The starting design is a 93-residue helical minibinder, modelled against a bacterial DUF4936 domain-containing protein. Residues are numbered sequentially along each chain.

Target sequence: MPDSDTSLTSRGQKTAFIWYHADAQLIDVLQTWVGQMGQTLNIPSRLMVRSQPERTTFMEIYEASGSIGLEDILESIERNAAKQPWFAQLQSSRKAEIFVEVQAQATPSAS

Starting design: MSSMEEESELKEELFSLLEKDYEALEKLIRELRREAKKAKDWDEIEVYFIVFAALLNAVEEKLKEENSEELRRIKRLVERAIREVKERRRRLQ

The predicted pose of the binder on its target:
Amino acid sequence: MPDSDTSLTSRGQKTAFIWYHADAQLIDVLQTWVGQMGQTLNIPSRLMVRSQPERTTFMEIYEASGSIGLEDILESIERNAAKQPWFAQLQSSRKAEIFVEVQAQATPSAS
Amino acid sequence: MSSMEEESELKEELFSLLEKDYEALEKLIRELRREAKKAKDWDEIEVYFIVFAALLNAVEEKLKEENSEELRRIKRLVERAIREVKERRRRLQ
Repeated sequence: MPDSDTSLTSRGQKTAFIWYHADAQLIDVLQTWVGQMGQTLNIPSRLMVRSQPERTTFMEIYEASGSIGLEDILESIERNAAKQPWFAQLQSSRKAEIFVEVQAQATPSAS
Repeated sequence: MSSMEEESELKEELFSLLEKDYEALEKLIRELRREAKKAKDWDEIEVYFIVFAALLNAVEEKLKEENSEELRRIKRLVERAIREVKERRRRLQ
């Protein structure tokens, strides 16, 4: 993207989502992992889970505020994840996506 | 082995200085920048990236409550440290 000045990029806070499939028995160890990564990087973090009959999906959520590039933070997270004892127990690759929150600017209720 | 303990100890010291003594904080940041230039592999440089990234987040939070020239100078110093560490991290990879 040669122009990084799109209004969506300049409007919102960036959030990283990392999702994958794994056995539900890993909930506690993954919760600890996400909390440790958030504290290590001093950023907000949380874990969400969705249970389906065939599989369980985990989503790690990391919020970066300020000037640190979330891509660089993700690089640290993924390299550390690859070193964890639970990493080999994942049932899919870890898929990372960055979203920018679209902010509600002016409320049109007075129109 | 003891890199996680060293990482945690460095963060605690930096965060303590952020609350107490900006001049000492600047000196420690400059010392850590010099030490980071000696890192020989990705795992060594990553300790510095994590420490400086965590510090920048704390400085930016504090700037919301305090707008001082000293704190803005610290932010610029940490931003420079992160750029230097990112460049070295890229070369070591």

Every structure here is computed, and every effect is judged by how a structure prediction model rates the interface; nothing is measured.

The binder sits mainly on helix 3, with helices 1 and 4 on either side. In the model, binder W42, D43, E46 and F49 face the target's helical residues R79, K83, S76 and D72. Further along helix 3, I50, A54 and N57 meet target T40, L41 and N42, while L56 and E60 reach the target loop S65 to I68. Binder K11 and F15 on helix 1 approach Q39, T40 and N42. On helix 4, E79 hydrogen-bonds to S67, K86 pairs with D72, and R89 pairs with E75. This design is the first parent sequence.

## A54D

Problem: Residue 54 is in the middle of binder helix 3. Is A54D tolerated without loss of affinity?

Solution: No, a large loss of affinity is predicted, and the parent sequence stays. In the parent, the small A54 side chain packs against target L41, and its backbone hydrogen-bonds to target N42. The mutant gives no placement reliable enough to read contacts from. A likely reason is that aspartate puts a negative charge where a small nonpolar group had met a leucine.

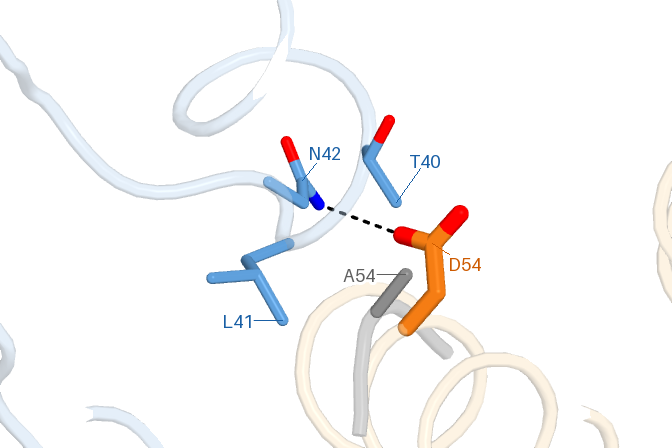
Close-up of A54D, with the old side chain in gray, the new one in orange and target residues T40, L41 and N42 in blue. Each close-up shows one of several predicted models, with close polar atoms joined by dashes; the text counts only contacts that most of the models share.

## E7D + A53G + Q93L

Problem: These changes fall on helix 1, helix 3 and the C-terminal loop. Is E7D + A53G + Q93L a neutral change as far as binding goes?

Solution: No, it is predicted to be detrimental, and the parent sequence stays. All three positions are peripheral: residue 7 stays at the edge of target T40, residue 53 keeps only slight contact with I68, and residue 93 lies near R79, and now E75 as well. The clearer loss is next door, where A54 no longer packs on target L41. Glycine tends to loosen helices, which may contribute, but the three changes are not separated.

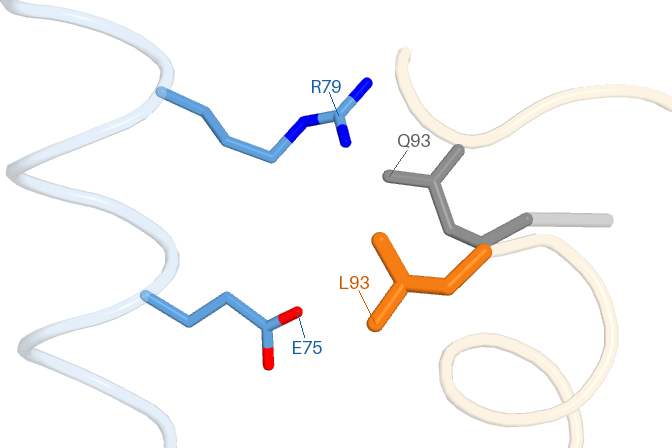
Close-up of Q93L, with target residues E75 and R79.

## E61R

Problem: Residue 61 is towards the end of helix 3, near the target's loops. Does E61R give this binder better affinity for the target than the parent sequence has?

Solution: Yes, better affinity is predicted, and E61R is carried forward. The old glutamate only grazes target S65. The new arginine side chain hydrogen-bonds to target N42, both to its side chain and to its backbone. The longer side chain probably helps by reaching a polar partner that glutamate leaves unused.

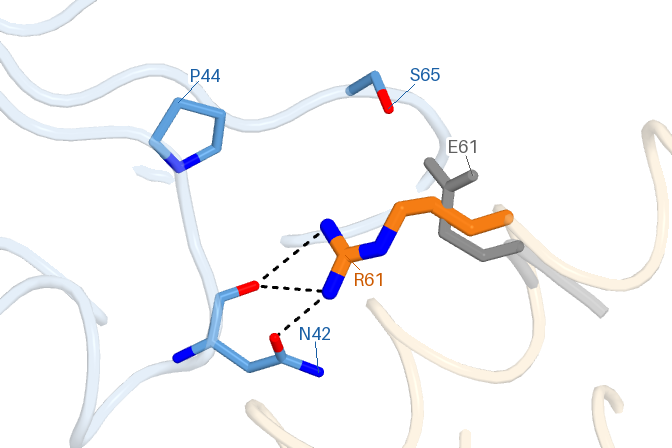
Close-up of E61R, with target residues N42, P44 and S65.

## V51T

Problem: Residue 51 is on helix 3, between interface positions. Is V51T tolerated without loss of affinity?

Solution: Yes, it is tolerated, with predicted affinity about unchanged, so the parent sequence stays as it is. Neither valine nor threonine makes a steady contact with the target. The two side chains are similar in size and differ mainly in polarity, which fits a small effect at a position that does not touch the target.

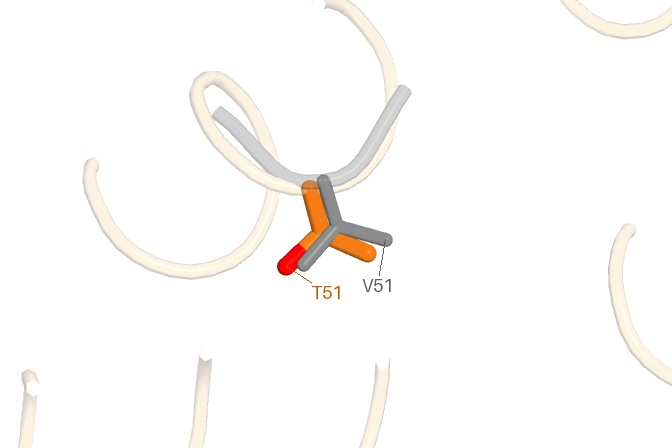
Close-up of V51T, where no target residue is close enough to be drawn.

## A54I

Problem: This mutant returns to the middle of helix 3 with a larger nonpolar side chain. Is A54I a neutral change as far as binding goes?

Solution: No, it is predicted to be strongly detrimental, and the parent sequence stays. Isoleucine still packs on target L41 and also touches N42, but the backbone hydrogen bond to N42 is gone. Three side-chain hydrogen bonds go too: K11 to the backbone of Q39, R61 to the backbone of N42, and E79 to S67. The extra bulk probably does not fit in a place that suits alanine.

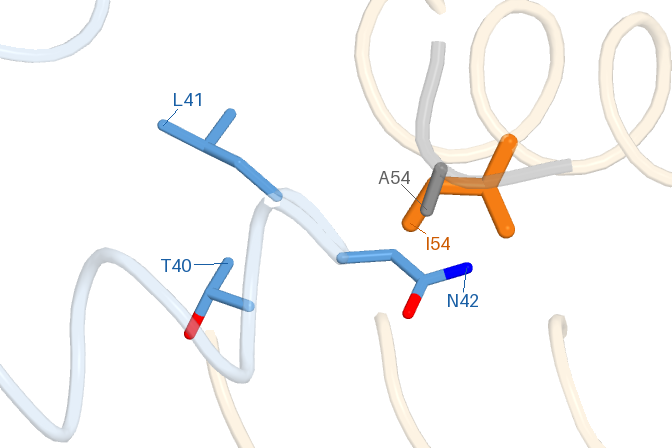
Close-up of A54I, with target residues T40, L41 and N42.

## E60A

Problem: Residue 60 is near the end of helix 3, facing the target loop around S67. Does E60A give this binder better affinity for the target than the parent sequence has?

Solution: No, poorer affinity is predicted, and the parent sequence stays. E60 packs on target G66 and hydrogen-bonds to both the side chain and the backbone of S67. Alanine keeps none of this, and R61 also loses its hydrogen bond to the backbone of N42. The simplest inference is that alanine has no polar group with which to hold the serine.

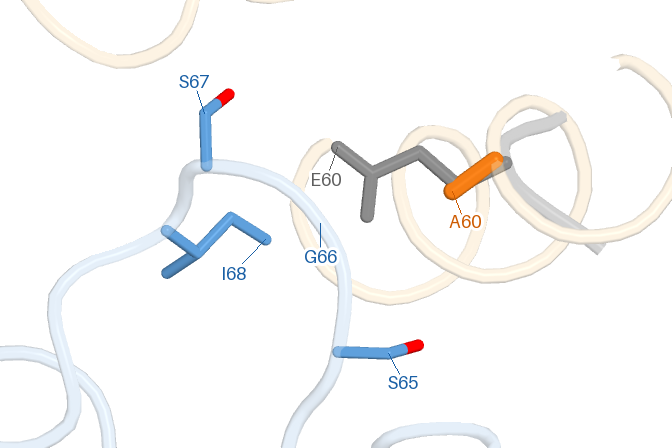
Close-up of E60A, with target residues S65, G66, S67 and I68.

## E46A

Problem: Residue 46 is in the first half of helix 3, over a target helix. Is E46A tolerated without loss of affinity?

Solution: No, a large loss of affinity is predicted, and the parent sequence stays. E46 hydrogen-bonds to target S76 and packs against it, whereas alanine makes no steady contact. The damage spreads: F49 stops packing on S76, and R89 loses both its hydrogen bond to the backbone of D72 and its packing on E75. As at position 60, removing a polar side chain that faces a serine probably costs the interface an anchor.

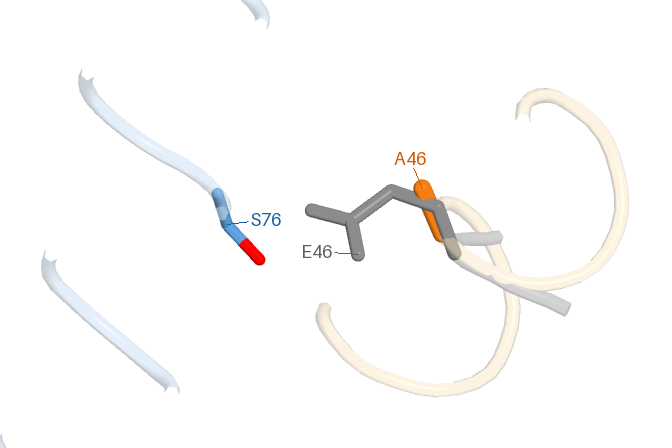
Close-up of E46A, with target residue S76.

## F15R

Problem: Residue 15 is on helix 1, at the side of the interface. Is F15R a neutral change as far as binding goes?

Solution: No, it is predicted to be detrimental, and the parent sequence stays. In this parent, F15 makes only a light contact with target N42, and arginine makes no steady one. K11's hydrogen bond to the backbone of Q39 and A54's packing on L41 disappear as well. Swapping a large aromatic group for a charged one may remove useful nonpolar cover here, though the direct contact lost is small.

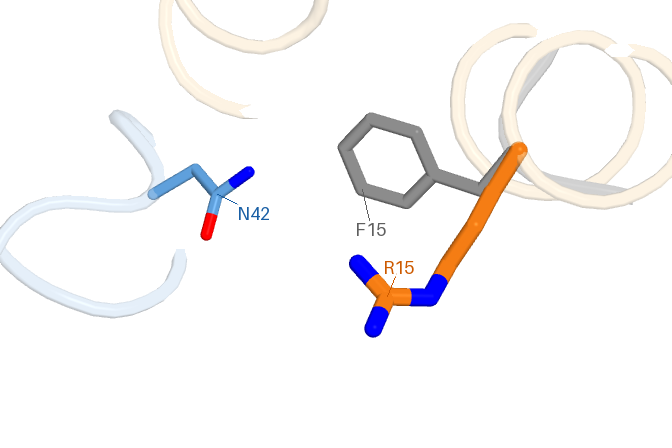
Close-up of F15R, with target residue N42.

## F49S

Problem: Residue 49 is on helix 3, near the center of the interface. Does F49S give this binder better affinity for the target than the parent sequence has?

Solution: No, much poorer affinity is predicted, and the parent sequence stays. F49 packs on target D72, I73 and S76. With serine, the model offers no dependable placement, so no replacement contacts can be described. Serine is small and polar, and probably cannot fill the space that the aromatic ring covers.

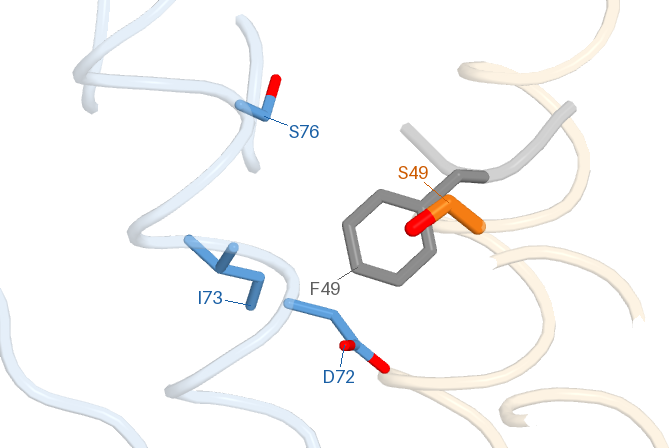
Close-up of F49S, with target residues D72, I73 and S76.

## F15N

Problem: Here the helix 1 phenylalanine gives way to a polar side chain without charge. Is F15N tolerated without loss of affinity?

Solution: No, some affinity is predicted to be lost, and the parent sequence stays. The light contact with target N42 goes, and asparagine puts nothing steady in its place. Since charged arginine and neutral asparagine both do worse here, the loss of the large nonpolar ring is a likelier cause than charge alone.

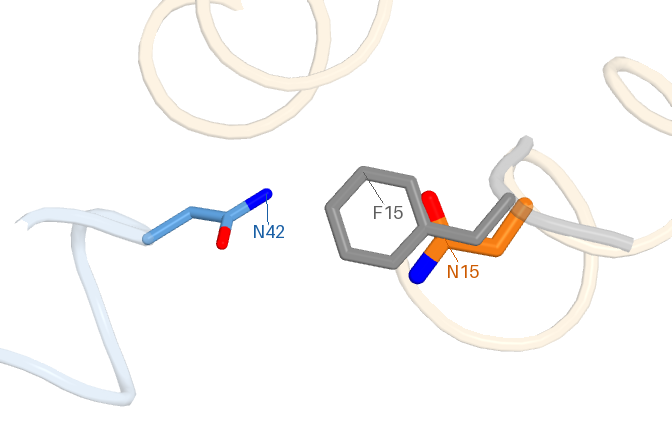
Close-up of F15N, with target residue N42.

## E7D + F15L + E60I

Problem: Two changes are on helix 1 and one is near the end of helix 3. Is E7D + F15L + E60I a neutral change as far as binding goes?

Solution: No, it is predicted to be detrimental, and the parent sequence stays. D7 and L15 make no steady contact, so the slight touches on target T40 and N42 are lost. I60 only skims S65 and G66, without the hydrogen bonds to S67. R89 now packs on D72 but no longer on E75, and F49 leaves S76. Isoleucine cannot replace glutamate's polar contacts, though the share of each change in the loss stays unknown.

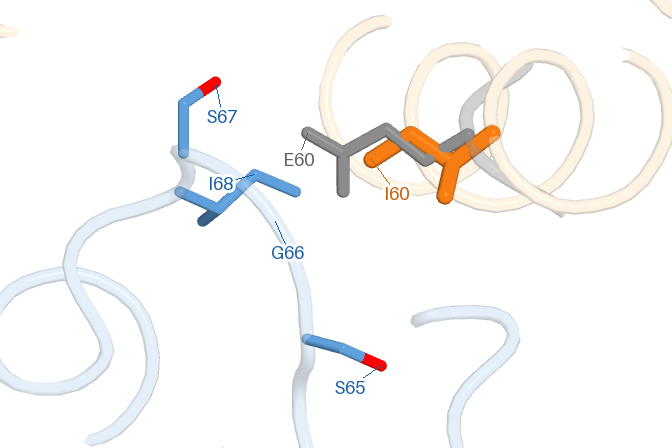
Close-up of E60I, with target residues S65, G66, S67 and I68.

## E7Q + A24G + A81V

Problem: These changes are spread over helices 1, 2 and 4. Does E7Q + A24G + A81V give this binder better affinity for the target than the parent sequence has?

Solution: Yes, better affinity is predicted, and all three changes are carried forward. The contacts do not explain why. Residue 7 lies at the edge of target T40 both before and after, and residues 24 and 81 have no steady target contact in either form. Glutamine does remove a negative charge, but the gain belongs to the group and cannot be assigned to one member.

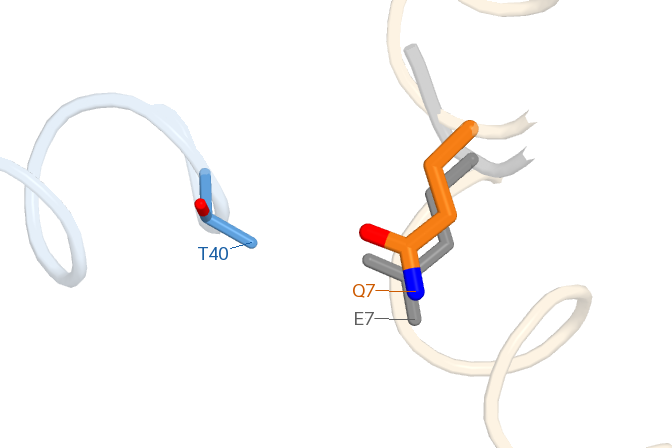
Close-up of E7Q, with target residue T40.

## R61E + L77R + K86R

Problem: One change restores the original residue at 61, and the other two are on helix 4. Is R61E + L77R + K86R tolerated without loss of affinity?

Solution: No, affinity is predicted to fall, and the parent sequence stays. E61 gives up both hydrogen bonds to target N42. Residue 77 has no steady target contact in either form. R86 keeps what K86 had, packing on D72 and forming a salt bridge with it, as expected when one positive side chain replaces another. The lost N42 contacts are the visible difference, but the mutant does not isolate them as the cause.

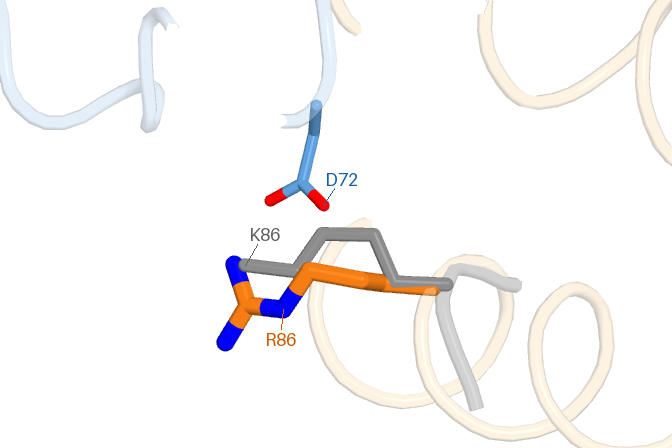
Close-up of K86R, with target residue D72.

## N57D

Problem: Residue 57 is on helix 3, close to target L41 and N42. Is N57D a neutral change as far as binding goes?

Solution: No, it is predicted to be strongly detrimental, and the parent sequence stays. The N57 side chain hydrogen-bonds to the backbone of L41 and packs on N42. D57 hydrogen-bonds to N42 instead and loses the L41 bond, while A54 loses its backbone hydrogen bond to N42. The two side chains are nearly the same size, so the added negative charge is the likely problem.

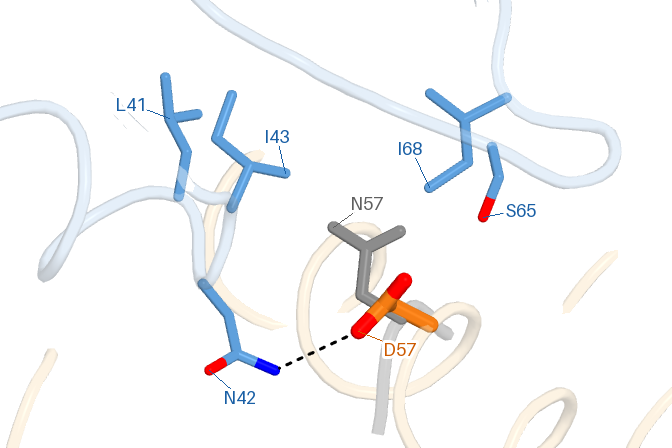
Close-up of N57D, with target residues L41, N42, I43, S65 and I68.

## V51T in the newer parent

Problem: The parent sequence now carries E61R, E7Q, A24G and A81V. Does V51T give this binder better affinity for the target than that parent has?

Solution: Yes, better affinity is predicted this time, and V51T is carried forward. Residue 51 still has no steady target contact, so any benefit is indirect. On helix 1, M4 now packs on target M37 and N80, and Q7 hydrogen-bonds to the backbone of T40. Against that, K11 loses its bond to the backbone of T40, F49 its packing on I73, and R89 its salt bridge with D72. The contacts do not show how threonine causes these shifts.

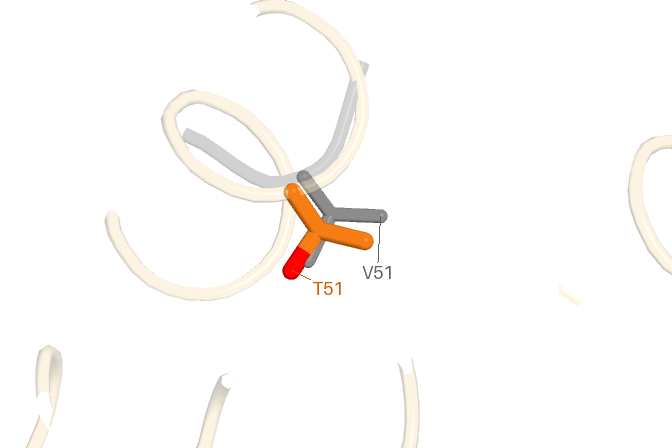
Close-up of V51T in the newer parent, where no target residue is close enough to be drawn.

## D43E + N57D + E60S

Problem: All three changes are on helix 3, spread along its length. Is D43E + N57D + E60S tolerated without loss of affinity?

Solution: No, a large loss of affinity is predicted, and the parent sequence stays. E43 keeps the salt bridge with target K83. D57 again loses the hydrogen bond to the backbone of L41, though it bonds to N42 and packs on I68. S60 makes no steady contact, so the hold on G66 and S67 goes. N57D is already costly alone in the previous parent, but the shares here are not separated.

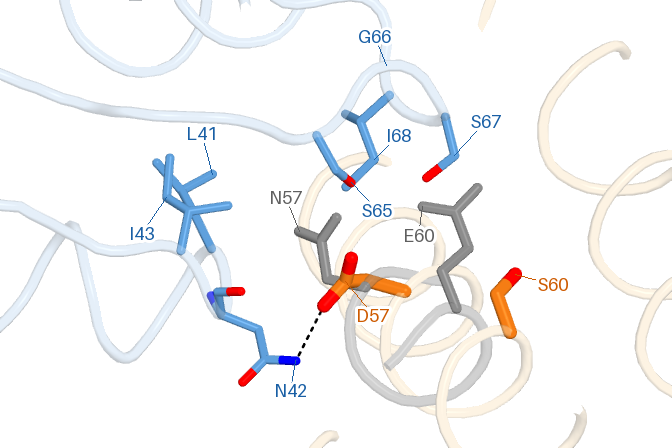
Close-up of N57D and E60S, with target residues L41, N42, I43, S65, G66, S67 and I68.

## F15I + F49H + E79I

Problem: The changes touch helices 1, 3 and 4 at once. Is F15I + F49H + E79I a neutral change as far as binding goes?

Solution: No, it is predicted to be strongly detrimental, and the parent sequence stays. The parent has F15 on target N42, F49 on D72, and E79 hydrogen-bonded to S67. The mutant has no trustworthy placement, so new contacts cannot be read. Isoleucine at 79 lacks the polar group that holds S67, but the combined result does not show which change matters most.

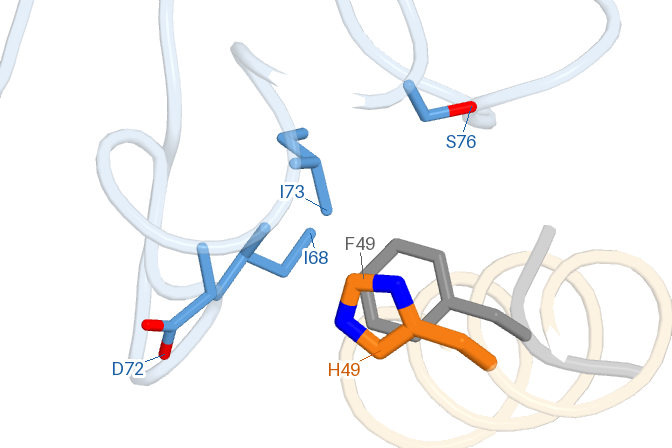
Close-up of F49H, with target residues I68, D72, I73 and S76.

## E46R + F49L + E60D

Problem: Three interface residues of helix 3 change together. Does E46R + F49L + E60D give this binder better affinity for the target than the parent sequence has?

Solution: No, much poorer affinity is predicted, and the parent sequence stays. E46 hydrogen-bonds to target S76 and N80, F49 packs on D72, and E60 holds G66 and S67. None of these contacts can be confirmed in the mutant, whose placement is unreliable. Arginine reverses the charge at 46, a plausible source of trouble, but the three effects remain tangled.

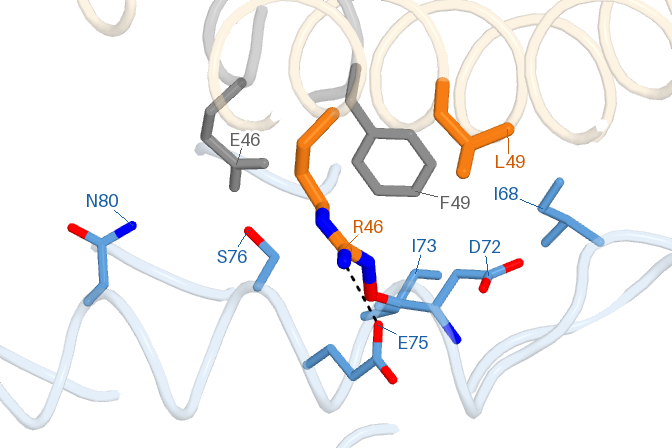
Close-up of E46R and F49L, with target residues I68, D72, I73, E75, S76 and N80.

## N57D in the newer parent

Problem: The same single change is now made in the parent that carries V51T. Is N57D tolerated without loss of affinity?

Solution: No, a large loss of affinity is predicted again, and the parent sequence stays. D57 bonds to target N42 but not to the backbone of L41. A54's backbone bond to N42, W42's bond to E75 and M4's packing on N80 are lost too, while F49 gains contact with I68. The repeat supports the earlier inference that a negative charge does not suit this spot.

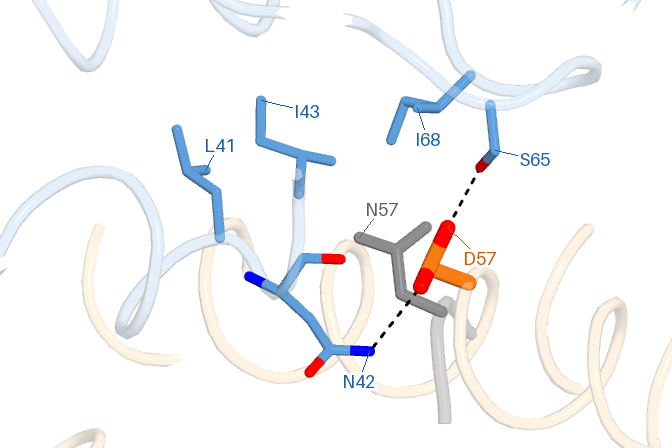
Close-up of N57D in the newer parent, with target residues L41, N42, I43, S65 and I68.

## The final design

The best design is therefore the parent that carries E7Q, A24G, V51T, E61R and A81V. It is predicted to bind far better than the starting design.

Final design: MSSMEEQSELKEELFSLLEKDYEGLEKLIRELRREAKKAKDWDEIEVYFITFAALLNAVERKLKEENSEELRRIKRLVERVIREVKERRRRLQ

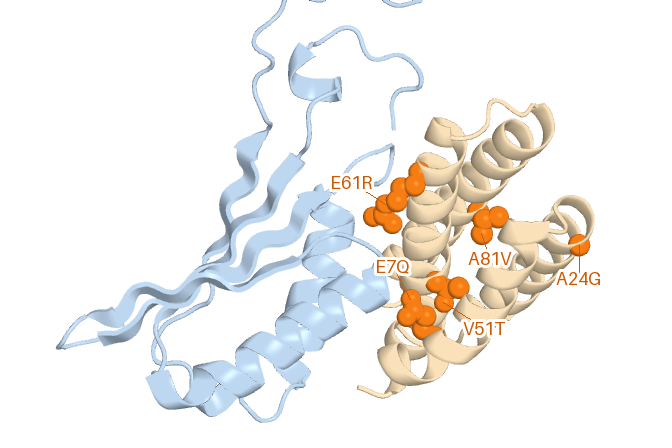
The whole final complex, with the target in pale blue, the binder in pale orange and the side chains that differ from the start as orange spheres.

## What the target asks for

Problem: What does this target want from a binder?

Solution: The predictions favor a helix 3 that matches the target closely. Position 54 should stay small: both aspartate and isoleucine are costly there. Position 57 favors neutral asparagine, which reaches the backbone of L41; aspartate fails alone in two parents. Position 49 favors a large aromatic side chain over D72, since serine fails alone, and histidine and leucine appear only in failing groups.

Polar side chains suit the target's serines. Glutamate at 46 meets S76, and glutamate at 60 meets S67; alanine is worse at both, more so at 46. Arginine at 61 is favored for its bonds to N42. On helix 1, phenylalanine at 15 is preferred to arginine or asparagine, while leucine and isoleucine are not tested alone.

Charge pairing also seems worth keeping: a negative side chain at 43 for K83, and a positive one at 86 for D72. Aspartate and glutamate both make the first contact, and lysine and arginine both make the second, but no mutant isolates their value.

Positions away from the interface can still matter. V51T is neutral in one parent and helpful in another, and the gain from E7Q + A24G + A81V belongs to the group. What to avoid is clearer: bulk or charge at 54, a negative charge at 57, and the loss of the side chains that hold S76, S67 and D72.